# Side-chain swaps in a minibinder against tetracycline repressor protein class D

Target, tetracycline repressor protein class D: MAQFTKKAIVEAFLELLNEKPLDKITVKEIVDSCGINRNTFYYHFEDIRALLTFVIDGEVERVAAKNADVQSLEEGFIEAARFALSNKRAVYHIYNSVSREELERYLNSIAQEVVRRLAEGLSVTRDVPEPDRELIIDFYKCGLSGMVMAWVGEGMKADPEQMIRSLGALLKGSIASAMEKGRQRAGRKKQ

Starting binder: MSRSRRSFRDRFRRLRRRFRESLDRVIERNPNSGDFFFVVFASLFYGFFSFLFSAFLDRFDRR

Co-folded model of the target and the binder:
């Protein structure tokens, strides 16, 4: 029974977040929307921050339990994308409340770390001179983070799963090919 | 108020750590995988939502 009440509160909260910024959501609106009194809300959550933390913790536990390999990571991504596409207005309200420059810088740092680690997993990369290796990593970092920023800025209209699958198919092996050309460039310098 | 703020930050730090560990395992198990774009995009979308929720909660805590 407590589980049904918490679920109803979460659903009302997410529905309101699709209509207006979190800054404008009140406990009164939530309880009115799901037909409970304030005392029932406060029995479950100290405030709206606790409610949001509960939602996030639930998503974290669900994602963490599934993300043990590439397949689990893919499934987690698809689920997150479907959540975002089903709640575009909620996501967009939050997006409009943050510094675009700080978000871009943060995404760039993630892209650089992940691209570097994947690129350095390729055996050919060891033989590429550092300047060429860094240039290739920077290219993929900027391109991929830029695609995410563009997707958000354009209203999240494109399906991220389709976008990623198409890009993966079109550019399969491209980073390994670029690294191989970097290695061959280094060999020509001996001539 | 500060206690609630610290608890939320601790939870986000744990979330980031768990994601990082999952990413590490994927990379170690599939070093030559054709999943490059999925791993990078999954990481970027995770980072995007993590950033939004963190910044949003920090704004909310200032009230």
């Amino acid at each position: 029974m407590a589980q049904f009440t918490k679920k109803a509160i979460v659903e009302a909260f997410l529905e309101l977040l699709n209509e207006k910024p979190l800054d404008k959501i009140t406990v009164k609106e939530i309880v009115d929307s799901c037909g409970i009194n304030r005392n029932t809300f406060y029995y479950h959550f100290e405030d709206i921050r606790a409610l949001l933390t509960f939602v996030i913790d639930g998503e974290v536990e669900r994602v963490a339990a599934k993300n043990a390999d590439v397949q689990s990571l893919e499934e987690g991504f698809i689920e997150a994308a479907r959540f975002a596409l089903s709640n575009k207005r909620a996501v967009y309200h939050i997006y409009n409340s943050v510094s675009r420059e700080e978000l871009e810088r943060y995404l760039n740092s993630i892209a650089q770390e992940v691209v570097r680690r994947l690129a350095e997993g390729l055996s050919v990369t060891r033989d590429v001179p550092e300047p060429d290796r860094e240039l290739i990593i920077d290219f993929y970092k900027c391109g991929l983070s830029g695609m995410v920023m563009a997707w958000v800025g354009e209203g999240m209209k494109a399906d991220p799963e389709q976008m990623i699958r198409s890009l993966g198919a079109l550019l399969k092996g491209s980073i390994a090919s670029a690294m191989e050309k970097g290695r061959q460039r280094a060999g020509r310098k001996k001539q | 108020m500060s206690r609630s703020r610290r608890s939320f930050r601790d939870r986000f730090r744990r979330l980031r750590r768990r994601f990082r560990e999952s990413l590490d395992r994927v990379i170690e198990r599939n070093p030559n995988s054709g999943d490059f774009f999925f791993v990078v995009f999954a990481s970027l979308f995770y980072g995007f939502f993590s950033f939004l929720f963190s910044a949003f909660l920090d704004r909310f805590d200032r009230r």

All structures and outcomes below were computed predictions, and none was measured in a laboratory.

## 1. Phe45Met and Leu52Tyr

The starting binder served as the first template. In its second helix, Phe45 lay among target residues including Phe77 and Trp151, while Leu52 touched target Ile94, Tyr95 and Val98. Together the swaps were predicted to be severely damaging and were dropped. No reliable pose emerged, so lost aromatic packing at 45 and crowding at 52 were only possible explanations.

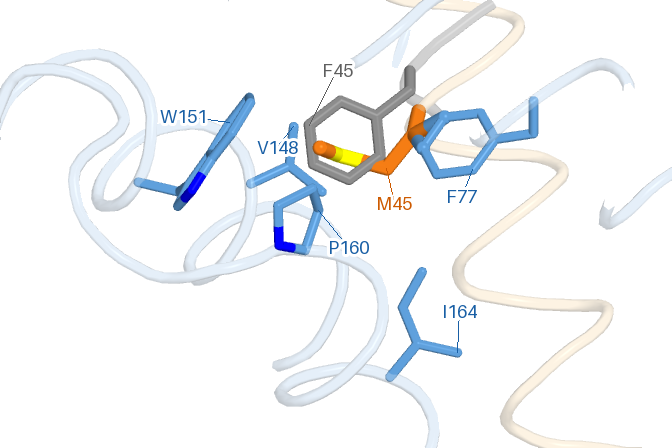
Phe45Met near target Phe77 and Trp151, with the old side chain gray, the new one orange and target residues blue. Throughout, dashed lines are the polar contacts of just the one model drawn; some don't hold up in repeat predictions, and the text doesn't count them.

## 2. Phe12Tyr, Leu52Trp and Ala55Ile

Phe12, in the binder's first helix, grazed target Ile56. In the second, Leu52 met target Ile94, Tyr95 and Val98, and Ala55 brushed Val98. This mutant was expected to be a far weaker binder, so the template stood. It could not be placed confidently, perhaps because the larger side chains lacked room.

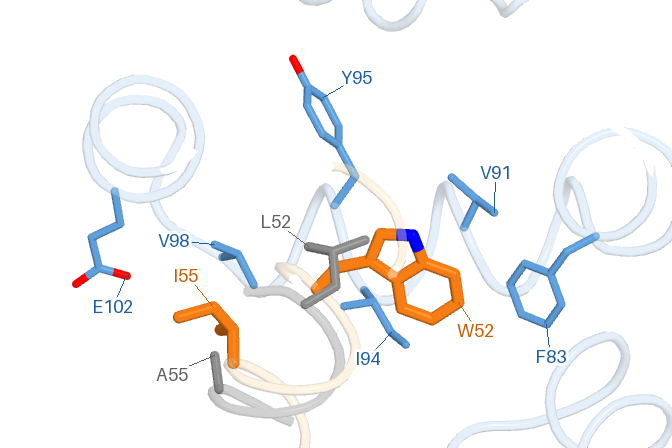
Leu52Trp and Ala55Ile beside target Ile94, Tyr95 and Val98.

## 3. Val40Phe

Val40, in the binder's second helix, rested against target Val115 and Leu144. This single swap was predicted to weaken binding greatly and was discarded. The pose was uncertain, but the ring probably overfilled a space suited to valine.

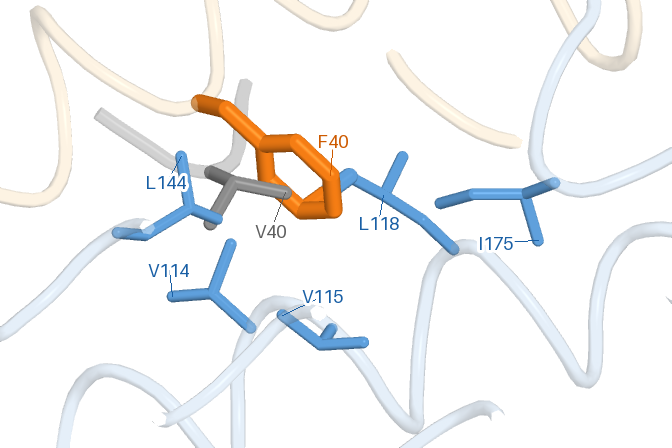
Val40Phe among target Val115, Leu118 and Leu144.

## 4. Ser22Arg, Leu44Gln and Phe56Gln

Binder Ser22 hydrogen-bonded to the backbone of target Asn67. Leu44 nestled among target residues including Leu107, Ile110 and Leu144, and Phe56 met target Leu22, Leu52 and Ile94. Predicted to be damaging, the swaps were not kept. No dependable pose resulted; polar glutamines plausibly suited these hydrophobic sites poorly.

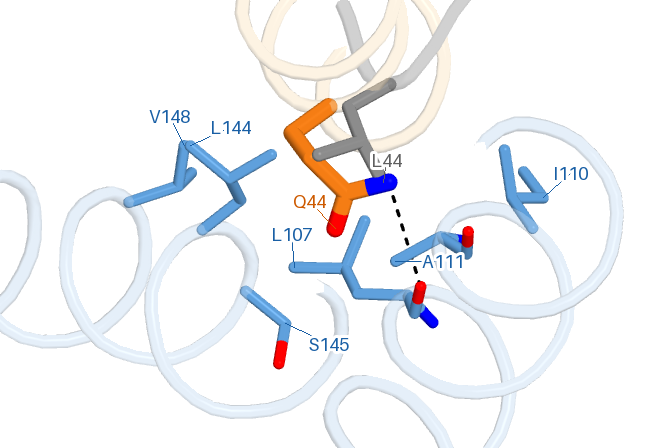
Leu44Gln among target Leu107, Ile110 and Leu144.

## 5. Asp35Ser and Phe53Leu

On the second helix, Asp35 skimmed target Val70 and Phe53 leaned on target Ile56. The pair was predicted to be tolerated, with no real gain, and the template stayed. Ser35 packed against Val70, while Leu53 retained the Ile56 contact, suggesting that it did not require a ring.

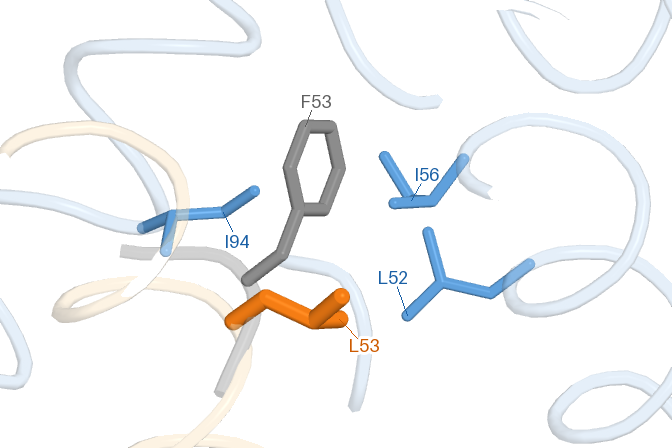
Phe53Leu near target Leu52, Ile56 and Ile94.

## 6. Phe37Val, Ser50Glu and Phe60Met

Along the second helix, Phe37 touched target Tyr140, Leu144, Leu167, Gly168 and Leu171. Ser50 grazed target Tyr106, and Phe60 met target Leu22, Ile48 and Arg49. The combination was predicted to be advantageous and became the template.

Glu50 hydrogen-bonded to Tyr106, as did binder Arg16. Val37 kept only Leu167, Gly168 and Leu171, and Met60 just reached Arg49. The new hydrogen bonds may have outweighed the lost packing, though no swap was tested alone.

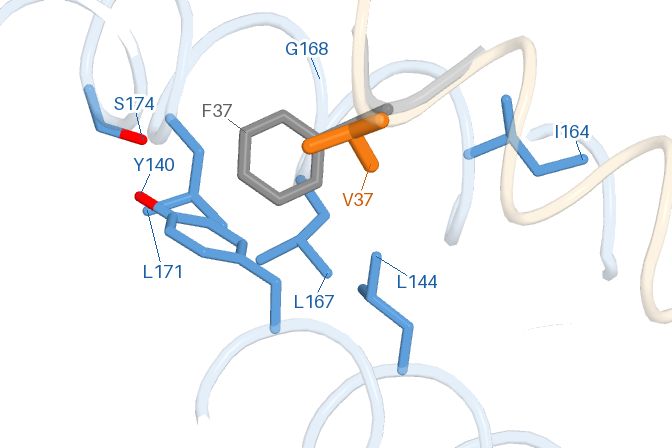
Phe37Val near target Tyr140, Leu167 and Leu171.

## 7. Arg20Val

Arg20, on the first helix, formed a salt bridge with target Glu113. Valine was predicted to strengthen binding and was carried forward. It packed against target Arg117, while binder Leu15 and Arg16 gained contacts with target Ala64 and Ile110, respectively. Arg20 had lain near Arg117 in the starting design, so a neutral side chain may have avoided repulsion and let the helix settle.

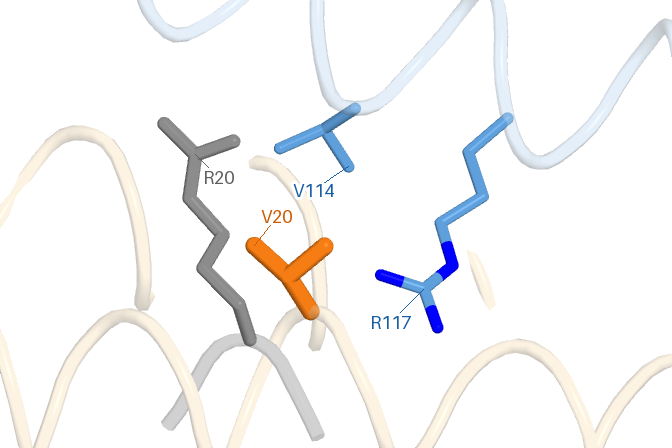
Arg20Val near target Val114 and Arg117, with the old binder laid onto the new pose.

## 8. Arg5Ile, Phe8Leu and Phe19Leu

In the first helix, Arg5 had no steady partner, Phe8 touched target Thr53 and Ile56, and Phe19 met target Val63, Leu73 and Phe77. Expected to be a stronger binder, this mutant became the template. Ile5 also lacked a partner, Leu8 kept Ile56, and Leu19 kept Leu73. Although binder Glu50 gained packing against target Tyr106, the contacts did not clearly explain the improvement.

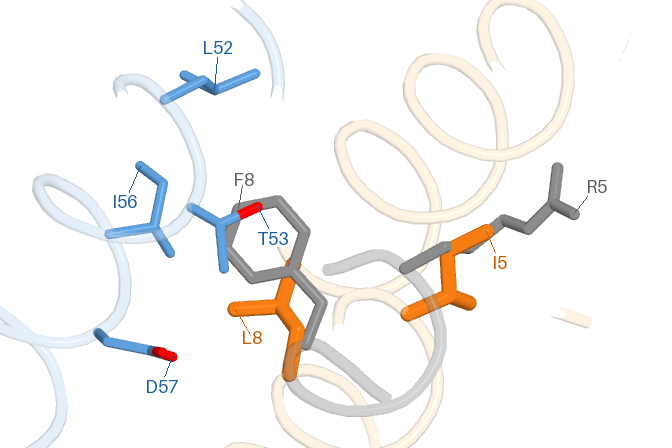
Phe8Leu and Arg5Ile with target Thr53, Ile56 and Asp57.

## 9. Phe36Leu and Ser43Leu

Early in the second helix, Phe36 contacted target Leu118, Tyr140, Leu171 and Ile175, while Ser43 brushed target Ile110 and Val114. The swaps were predicted to weaken binding and were left behind. The pose shifted, putting Leu36 against target Val70 and Leu118, and Leu43 against target Phe77 and Val114. Losing the ring or adding bulk at 43 may have unseated the binder.

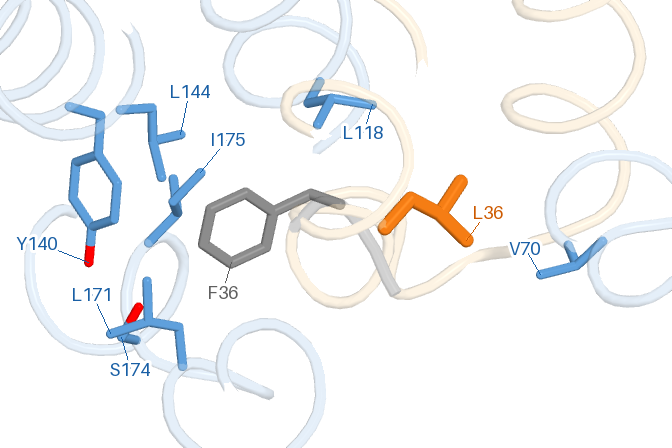
Phe36Leu with target Val70, Leu118, Tyr140 and Ile175.

## 10. Asp35Ala and Leu52Ile

Binder Asp35 sat near the like charge of target Glu74, and Leu52 touched target Ile94, Tyr95 and Val98. This pair was predicted to be advantageous and entered the template. Ala35 made no steady contact, while Ile52 kept leucine's partners and added target Leu103.

Isoleucine may have fitted where the earlier aromatics could not. Charge relief was also plausible, although the mutant containing Asp35Ser had brought no gain.

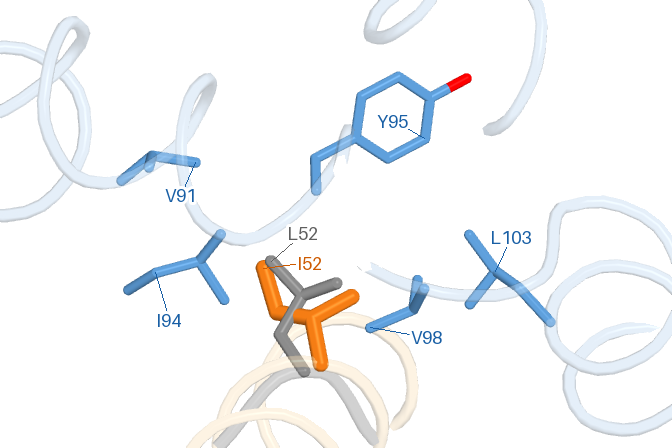
Leu52Ile among target Ile94, Tyr95, Val98 and Leu103.

## 11. Phe45Asp, Phe53Met and Met60Gly

Binder Phe45 lay against target Phe77, Ala80, Ala81 and Trp151. Phe53 met target Ile56 and Ile94, and Met60 touched target Arg49. The mutant was expected to be a much weaker binder and was rejected. It had no trustworthy pose. Burying a charge at 45 was a likely cost, and glycine may also have loosened the helix end.

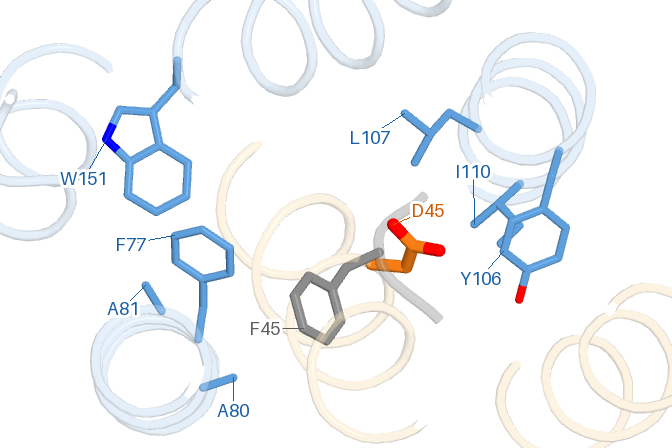
Phe45Asp near target Phe77, Ala80, Ala81 and Trp151.

## 12. Ser22Asn and Ala42Glu

Binder Ser22 lightly touched target Ala68 and Leu73, and Ala42 rested on target Phe77. These swaps were predicted to be damaging, leaving the template unchanged. Asn22 packed against Ala68. Glu42 formed a salt bridge with target Arg62 and a hydrogen bond to the Phe77 backbone, but binder Leu8 and Phe12 lost contacts. Accommodating glutamate may have cost more than its bonds repaid.

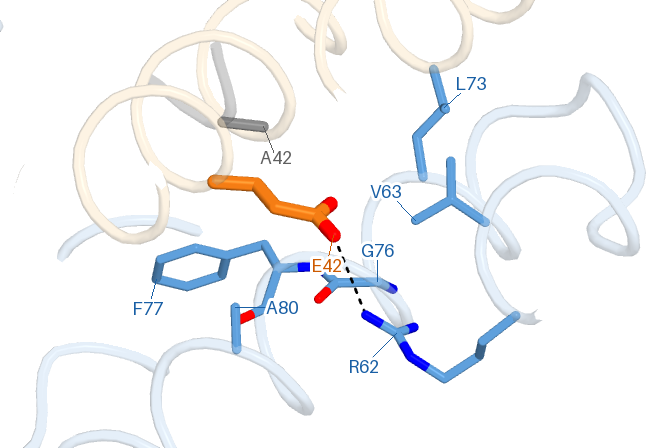
Ala42Glu beside target Arg62, Gly76, Phe77 and Ala80.

## 13. Val39Ala

Val39, on the second helix, contacted target Leu118. Alanine was predicted to be tolerated, with little change, and was not adopted. It only skimmed target Val114 and Leu118, but binder Val20 and Asp24 now reached Leu118, possibly compensating.

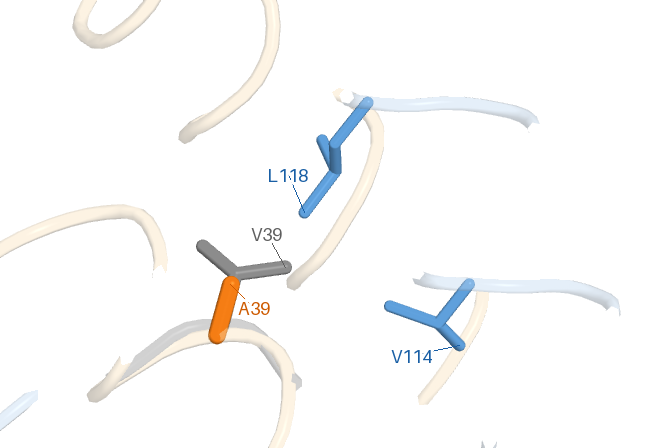
Val39Ala beside target Val114 and Leu118.

## 14. Phe12Glu and Leu23Arg

On the first helix, Phe12 covered target Ile56 and Val60, and Leu23 met target Val70 and Leu73. The pair was predicted to weaken binding sharply and was discarded. In a shifted pose, Glu12 had no steady partner, while Arg23 formed a salt bridge with target Glu113 and touched Val114. That pairing apparently could not replace the lost hydrophobic packing.

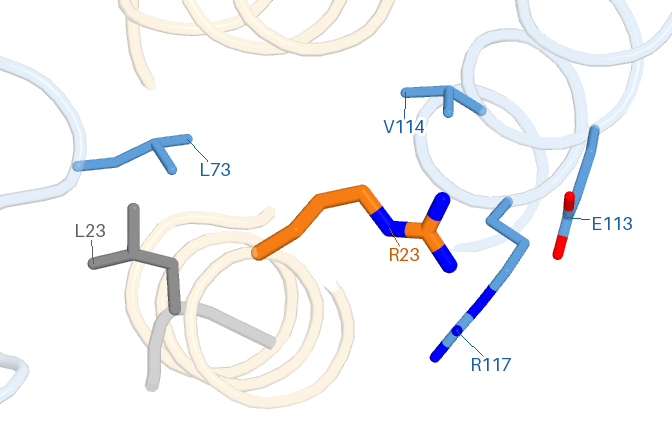
Leu23Arg with target Leu73, Glu113 and Val114, with the old binder laid onto the new pose.

## 15. Arg18Pro, Phe51Tyr and Leu57Ala

Binder Arg18 hydrogen-bonded to the target backbone at Ala64 and Lys66. Phe51 touched target Val98, Glu102, Leu103 and Tyr106, and Leu57 met target Arg49 and Leu52. This mutant was expected to be a weaker binder, and the template remained.

Tyr51 kept its neighbors and added a hydrogen bond to Glu102, but Pro18 lost the backbone bonds and Ala57 had no steady contact. Those losses, or proline's strain on the first helix, probably outweighed the new bond.

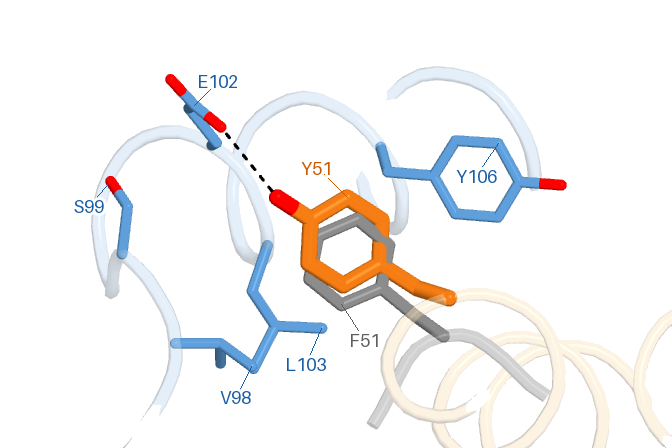
Phe51Tyr among target Val98, Glu102, Leu103 and Tyr106.

## The final design and the target's preferences

The best design overall was mutant 10, predicted to be a far stronger binder than the start. It carried Arg5Ile, Phe8Leu, Phe19Leu, Arg20Val, Asp35Ala, Phe37Val, Ser50Glu, Leu52Ile and Phe60Met.

Final binder: MSRSIRSLRDRFRRLRRRLVESLDRVIERNPNSGAFVFVVFASLFYGFFEFIFSAFLDRMDRR

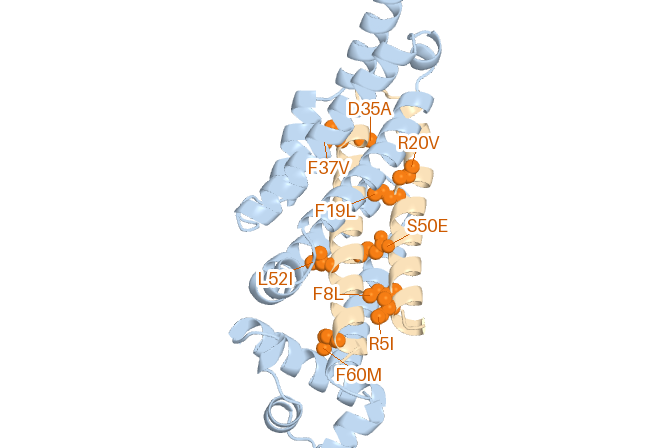
The final complex, with the target pale blue, the binder pale orange and side chains that differ from the start as orange spheres.

The predictions favored a closely fitted hydrophobic face on the binder's second helix: phenylalanine at 36 and 45, valine at 40, alanine at 42, leucine at 44 and isoleucine at 52, with further packing from Phe41, Phe48, Phe51 and Phe56. On the first helix, they favored hydrophobic residues at 12 and 23 and valine over arginine at 20. Around this core, binder Arg16 and Glu50 hydrogen-bonded to target Tyr106, and binder Arg18 to the target backbone. Among these preferences, only those at 20 and 40 rested on single swaps.

Smaller side chains were accommodated at binder positions 8, 19, 37, 39 and 53. The predictions disfavored mutants with aromatic bulk at 40 or 52, proline within the first helix, or polar and charged groups in hydrophobic sites, even when a new salt bridge formed.